The target is FYVE, RhoGEF and PH domain-containing protein 5 (Fgd5) from mouse, represented by this sequence: RALVIAQELLSSEKAYVQMLQHLSLDFHGAVLRALENVEQEGREPLAQEELRQGLRELPAICDLHQGILESLEQRLGDCGEGQPQVADIFLAREQEFEHHAAHILQFDRYLGLLAESCLLSPRLATTVREFEQSSQGGGQSMKHRMLRVVQRLFQYQVLLTDYLNNLCPDSAEYDNTQSALTLISKVTDRANES

The starting binder is a nanobody, numbered sequentially rather than by an antibody scheme: QLQLVETGGGLVKPGGSLRLSCVVSGFTFSRYWMAWVRQAPGKELEWVSTISSGGSYTYYEDSVKGRFTISTDNAKNTLYLQMSSLKPEDTAVYYCARESIYDRTLDEYFDHWGQGTQVTVSS

Computed backbone of the complex, before any changes:
């Protein structure tokens, strides 16, 4: 039962990383190149730099979750029996998760800056529209896709709670999972304070 | 048995208001994030708004922000969308949807849907 829930954590992390790679490698690169072209149209440098800084957070979030995925694959790939041990994967990344919360607080603002920049630059607007229409995301708004980044932290709370409820209370993994839940809950609370 | 049932759609003039309701059953309402998604004639599905489990956090598509309000009543297992300052562009079938707890594919963000309610904004 705990193993089944740990496998769900792994499989959902795979899907989530694929989404992040699409956003951070394909979309992010296209928007940054379009912003370089906007400089030739006389846009304010400060607004462009702020948007660039926001967009750089996507690769960092992608790197965090790639590390989590790799650790989950290693822990769950060899032994098909016994109690799984995955909670320390999250505990080892406390600073990265707190940084993740800071990124989440900025996402709504950065999406607003992107929308404003699209109003001021028909070229940028075309680039964003073309990516949205040609991407595997087929017709879903970029804002809703970015909301999935926020939602993943809450998904961890659900998954880790179910996981905890299926662990032996005397085990080290139970204690570690309680600690991981505390960490994730702190991160999600901070992410939604603004 | 899991059900999501929308009501409250109708014909309204531009600038008018409507409140959509979605009564849910068959799952723990307070555990899931809930959403409104719409589909205009000849268009693809468009996410409109999401509310977190427990109701503390709300998110809106830019075109409806400031005009639409998502809310829940956990005692009645009901999701609401209060729409005001309606425009002809808001004409669509509006669906109540449950956000998936975790993604199974890149494009499947919602695991359960209602049958939809028609909103028509016309002079």
């Amino acid at each position: 039962r705990a193993l089944v829930i740990a496998q769900e954590l792994l499989s959902s992390e795979k899907a989530y990383v694929q989404m992040l790679q699409h956003l951070s490698l394909d979309f992010h690169g296209a928007v940054l190149r379009a912003l370089e072209n906007v400089e030739q149209e006389g846009r304010e440098p400060l607004a462009q730099e702020e948007l660039r800084q926001g967009l750089r957070e996507l690769p960092a979030i992608c790197d965090l979750h790639q590390g989590i995925l790799e650790s989950l694959e290693q822990r769950l790939g060899d032994c098909g029996e016994g109690q799984p041990q995955v909670a320390d994967i999250f505990l080892a990344r406390e600073q990265e998760f707190e940084h993740h919360a800071a990124h989440i607080l900025q996402f709504d603002r950065y999406l607003g800056l992107l929308a404003e920049s699209c109003l001021l630059s028909p070229r940028l607007a075309t680039t964003v529209r073309e990516f949205e229409q040609s991407s595997q995301g087929g017709g879903q708004s970029m804002k809703h896709r970015m909301l999935r980044v926020v939602q993943r932290l809450f998904q961890y709370q659900v998954l880790l709670t179910d996981y905890l409820n299926n662990l032996c209370p005397d085990s080290a993994e139970y204690d570690n999972t309680q600690s991981a839940l505390t960490l994730i809950s702190k991160v999600t609370d901070r992410a939604n304070e603004s | 048995q899991l059900q999501l049932v929308e009501t409250g759609g109708g014909l309204v003039k531009p600038g008018g208001s409507l409140r959509l309701s979605c009564v849910v059953s068959g799952f723990t309402f307070s555990r899931y994030w809930m959403a409104w998604v719409r589909q205009a004639p000849g268009k693809e599905l468009e996410w409109v708004s999401t509310i977190s489990s427990g109701g503390s956090y709300t998110y809106y598509e830019d075109s409806v922000k400031g005009r639409f309000t998502i809310s829940t009543d956990n005692a009645k297992n009901t999701l609401y969308l209060q729409m005001s300052s309606l425009k002809p562009e808001d004409t669509a079938v509006y669906y109540c949807a449950r956000e998936s707890i975790y993604d199974r594919t890149l494009d499947e963000y919602f695991d359960h849907w209602g049958q939809g309610t028609q909103v028509t904004v016309s002079s």

The site is mostly helical. The target's Leu147, Phe154, Val158 and Leu159 offer nonpolar surface, while its Lys143, Arg148 and Asp162 form salt bridges with the binder. All three binding loops (CDRs) take part, as does the framework. Nothing here is measured: structures and outcomes alike are computed predictions.

The first trial makes two CDR3 replacements, T105K and F110Q. Thr105 has no stable contact, and Phe110 rests on the target's His144. When they are applied, predicted binding should persist nearly unchanged, and the start remains the running best. Lys105 only grazes the target's Ala15, and Gln110 its Gln140 and His144, so the aromatic ring may be dispensable.

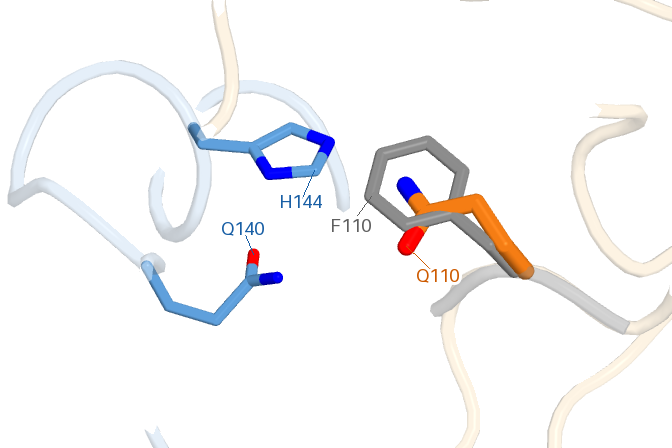
F110Q is shown with the old side chain in gray, the new in orange, and the target's Gln140 and His144 in blue. Dashes in these pictures mark polar contacts in a single prediction; a bond that most other predictions lack is treated as absent in the text.

The next trial pairs T50S in CDR2 with D107P in CDR3. Thr50 lies against the target's Leu147, and Asp107 brushes its Gln136 and Gly137. With these installed, the nanobody is predicted to be an inferior binder. Ser50 keeps only faint contacts, Pro107 has no lasting partner, and the binder shifts, breaking the salt bridge from its Glu99 to the target's Arg148. Proline may constrain the loop unfavorably, though neither replacement is isolated.

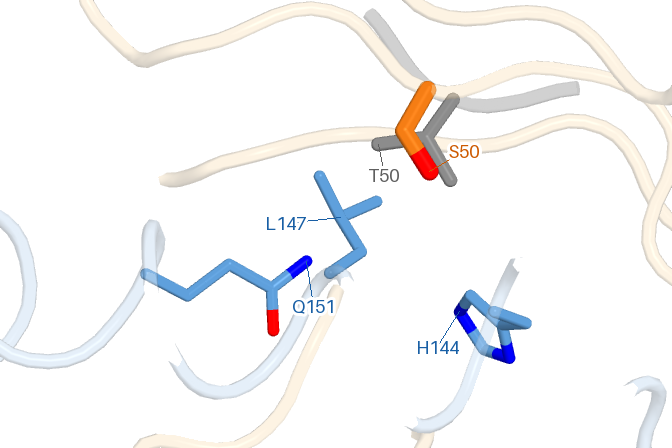
T50S is shown with the target's His144, Leu147 and Gln151.

T50S is then combined with R31K in CDR1, where Arg31 pairs with the target's Asp162. With both, the modelled binder holds about as firmly as the start, and neither is kept. Lys31 preserves the salt bridge and meets the target's Val158, suggesting that either positive side chain serves.

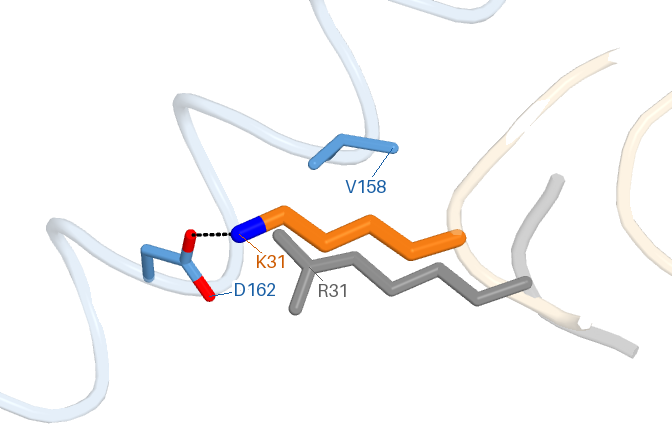
R31K is shown with the target's Val158 and Asp162.

Another trial joins T50S to I101L in CDR3. Ile101 touches the target's Val158 and hydrogen-bonds through its backbone to the target's Gln155. If the pair is introduced, predicted binding improves slightly, giving a new running best. Leu101 keeps the backbone bond, and the binder's Glu61, Arg104 and Asp107 gain hydrogen bonds to the target's Ser141, Ser11 and Gln136, respectively. The benefit may therefore be indirect.

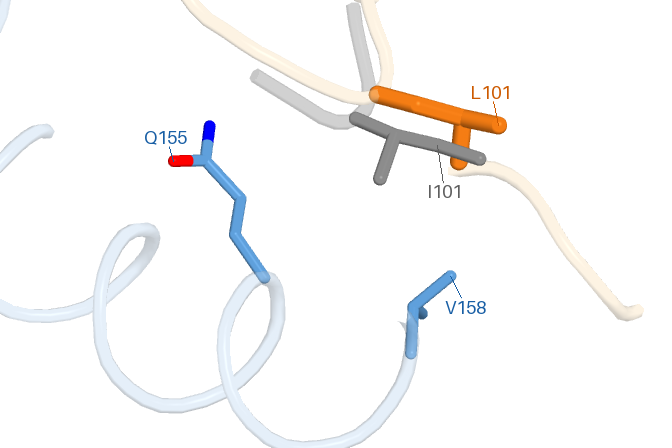
I101L is shown with the target's Gln155 and Val158.

On this background, L101I is tried with T105P. Leu101 bonds to the target's Gln155, and Thr105 skims its Ala15. When both are applied, binding is expected to weaken, and they are dropped. Ile101 meets the target's Val158 without the backbone bond, Pro105 makes no stable contact, and the binder shifts. Again, a CDR3 proline may be responsible.

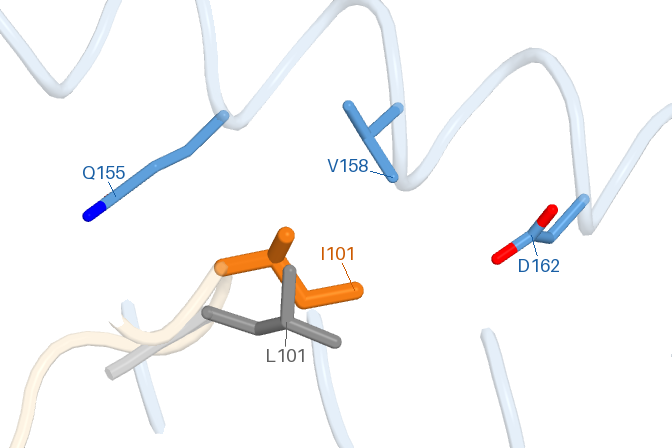
L101I is shown with the target's Gln155, Val158 and Asp162.

L101I next accompanies Y102F, whose tyrosine leans on the target's Leu159. With these installed, the nanobody is predicted to be roughly equivalent, and the running best stands. Ile101 again lacks the backbone bond, while Phe102 keeps the tyrosine's contact, so the hydroxyl seems to add little.

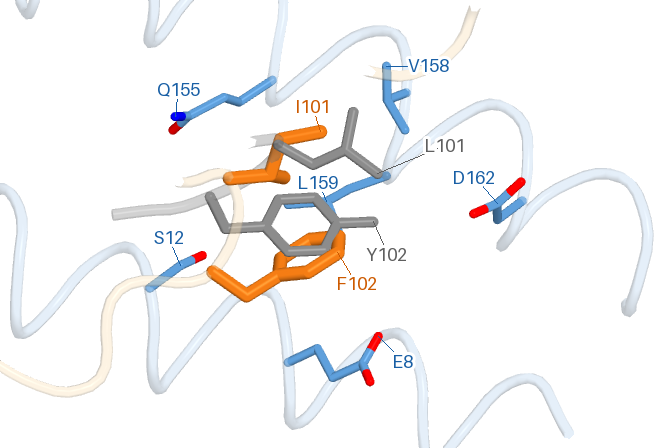
Y102F and L101I are shown with target residues including Gln155, Val158 and Leu159.

The same reversal, L101I, is paired with W33F in CDR1, where Trp33 spans the target's Leu147, Gln151 and Phe154. With this pair, the modelled binder holds less firmly. Phe33 retains the latter two contacts but loses Leu147. Since L101I is tolerated in the preceding trial, the smaller ring is the likelier cause.

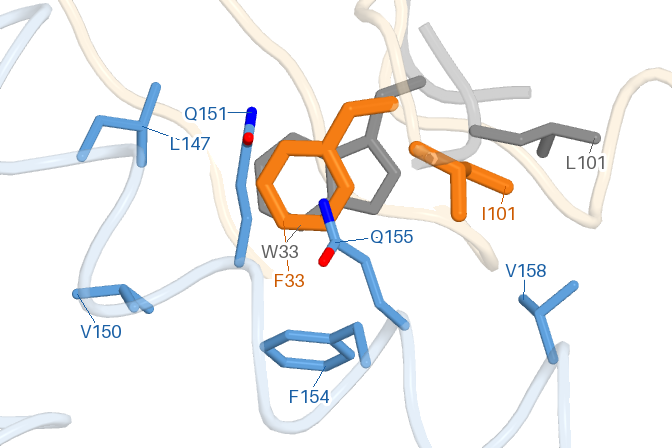
W33F and L101I are shown with target residues including Leu147, Gln151, Phe154 and Gln155.

L101F is tested alone, replacing a leucine whose contact is its backbone bond to the target's Gln155. If it is introduced, predicted binding improves, and this becomes the running best. Phe101 keeps the bond and lies across the target's Gln155, Val158 and Leu159, taking over the last from the binder's Tyr102. The broad ring probably covers this largely nonpolar patch more fully.

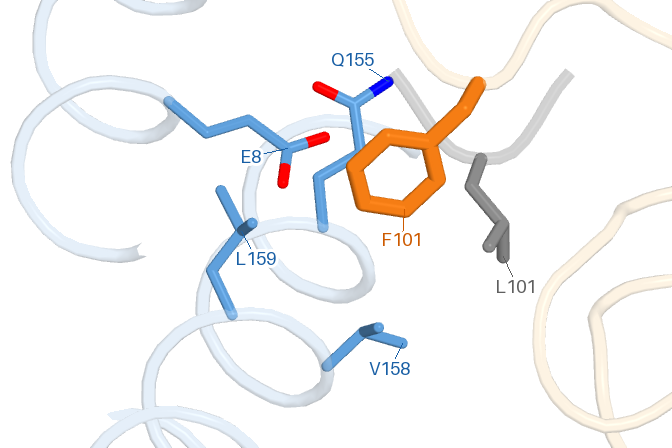
L101F is shown with the target's Glu8, Gln155, Val158 and Leu159.

R98K, F101I and Y102W then alter CDR3 together. Arg98 has no regular target partner, Phe101 covers the patch just described, and Tyr102 now touches the target's Ser12. When all three are applied, predicted binding weakens sharply. Ile101 touches only the target's Gln155, Trp102 reaches its Ser12 and Leu159, and Lys98 stays out of contact. Losing the ring at 101 plausibly contributes, but the effects cannot be separated.

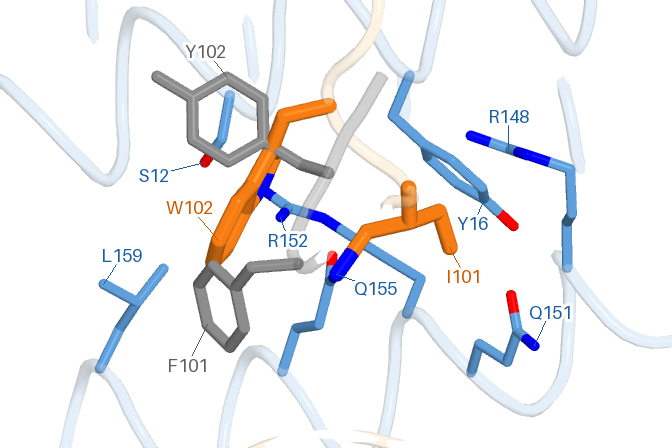
Y102W and F101I are shown with target residues including Ser12, Gln155 and Leu159.

F101V replaces the same ring, alongside D107Y, whose aspartate skims the target loop from Ser135 to Gly138. With these installed, the nanobody is predicted to be slightly inferior. Val101 keeps all three packing partners but loses the backbone bond, and Tyr107 meets the target's Ser135. The binder's Ser52 and Tyr57 also leave the target's Phe154, which may add to the cost.

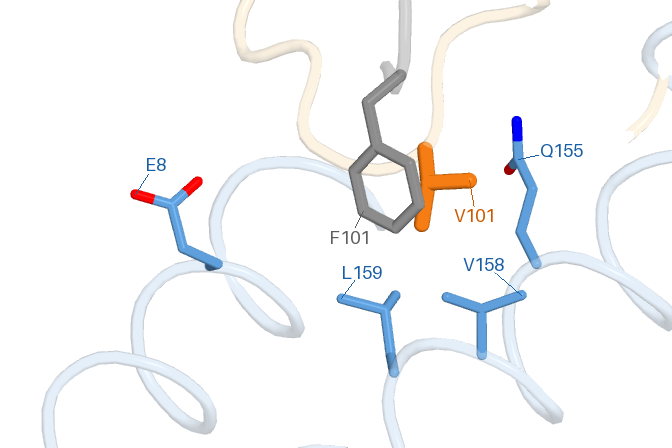
F101V is shown with the target's Glu8, Gln155, Val158 and Leu159.

The following trial combines Y57H in CDR2 with E108D in CDR3. Tyr57 contacts the target's Phe154 and Asn192 and hydrogen-bonds to its Asp189, while Glu108 grazes its Arg148. With both, the modelled binder holds slightly more firmly and becomes the running best. His57 fits against the target's Phe154, Ala191 and Asn192 and bonds to the backbone of its Thr188 and Asn192. The binder's Asp108 has no stable contact, so the compact polar ring is the likelier, though unproven, source of the gain.

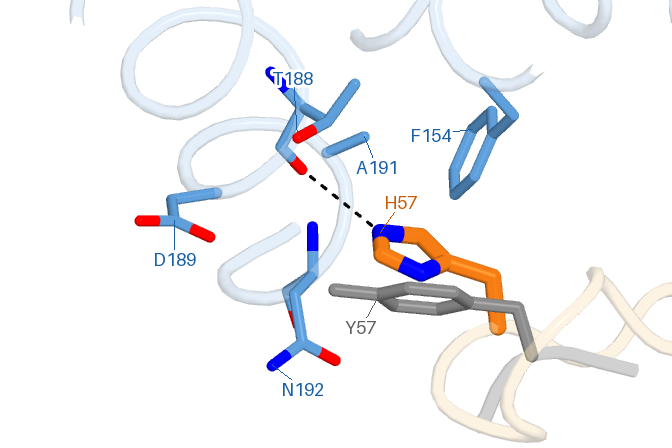
Y57H is shown with the target's Phe154, Thr188, Asp189, Ala191 and Asn192.

W33N, H57V and D108K replace two rings that touch the target's Phe154 and reverse the charge of the binder's unengaged Asp108. If they are introduced, predicted binding weakens greatly. The binder can no longer be placed reliably, so new contacts cannot be assigned. Loss of both rings is a plausible reason.

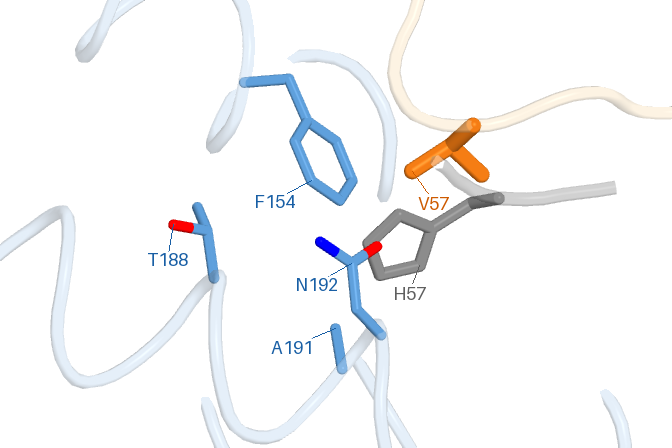
H57V is shown with the target's Phe154, Thr188, Ala191 and Asn192.

L106E alone changes a CDR3 leucine that nestles against the target's Gln18, Met19 and His22. When it is applied, binding is expected to weaken. Glu106 keeps none of these contacts, and the binder's Phe101 loses its backbone bond. A carboxylate probably prefers water to the surface that leucine covers.

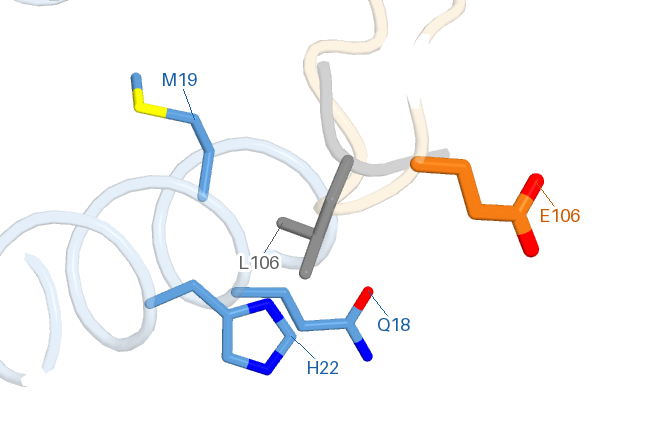
L106E is shown with the target's Gln18, Met19 and His22.

D103M replaces a CDR3 aspartate that forms a salt bridge with the target's Arg148. With it installed, the nanobody is predicted to be about equivalent, and the replacement is not kept. Met103 lies against the target's Tyr16 and Arg148, so packing may offset the lost charge pair.

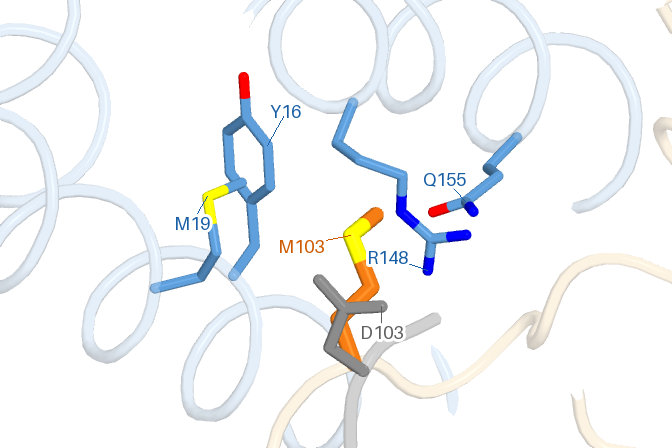
D103M is shown with the target's Tyr16, Met19, Arg148 and Gln155.

S53P in CDR2 is tried with F101V. Ser53 brushes the target's Phe154, and Phe101 covers its Gln155, Val158 and Leu159. With this pair, the modelled binder holds about as firmly, leaving the running best in place. The binder shifts, Pro53 presses on the target's Phe154, and Val101 keeps the packing partners without the backbone bond. The proline contact may compensate for a small cost of valine.

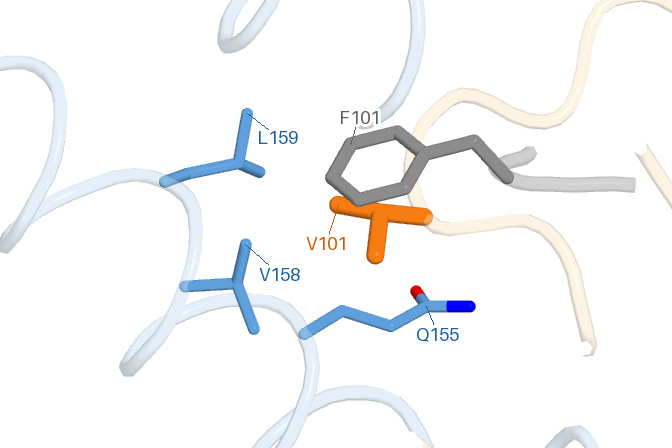
F101V is shown with the target's Gln155, Val158 and Leu159.

The overall best design carries T50S, Y57H, I101F and E108D: QLQLVETGGGLVKPGGSLRLSCVVSGFTFSRYWMAWVRQAPGKELEWVSSISSGGSHTYYEDSVKGRFTISTDNAKNTLYLQMSSLKPEDTAVYYCARESFYDRTLDDYFDHWGQGTQVTVSS

It is predicted to bind far better than the start, with moderate confidence in the modelled interface.

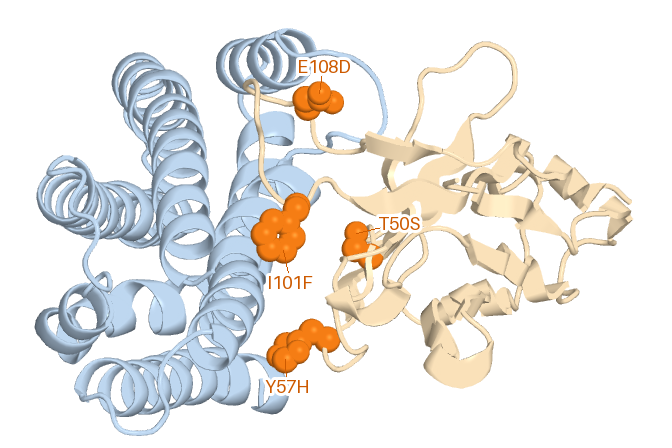
The final complex is shown with the target in pale blue, the binder in pale orange, and side chains that differ from the start as orange spheres.

Against this target, the predictions favor rings laid over the helical surface. Binder position 101 does best with phenylalanine, covering the target's Val158 and Leu159 and keeping a backbone bond to its Gln155. Tryptophan at 33 and histidine at 57 appear to suit the area around the target's Phe154, although that evidence comes from combined replacements. Position 106 favors nonpolar leucine over glutamate. Salt bridges from the binder's Arg31 to the target's Asp162, its Asp62 to the target's Lys143, and its Glu99 and Asp103 to the target's Arg148 accompany this packing, though methionine can stand in at 103. The predictions argue against shrinking the rings at 33 and 101 without compensation, against a negative charge at 106 and, more tentatively, against proline at 105 or 107.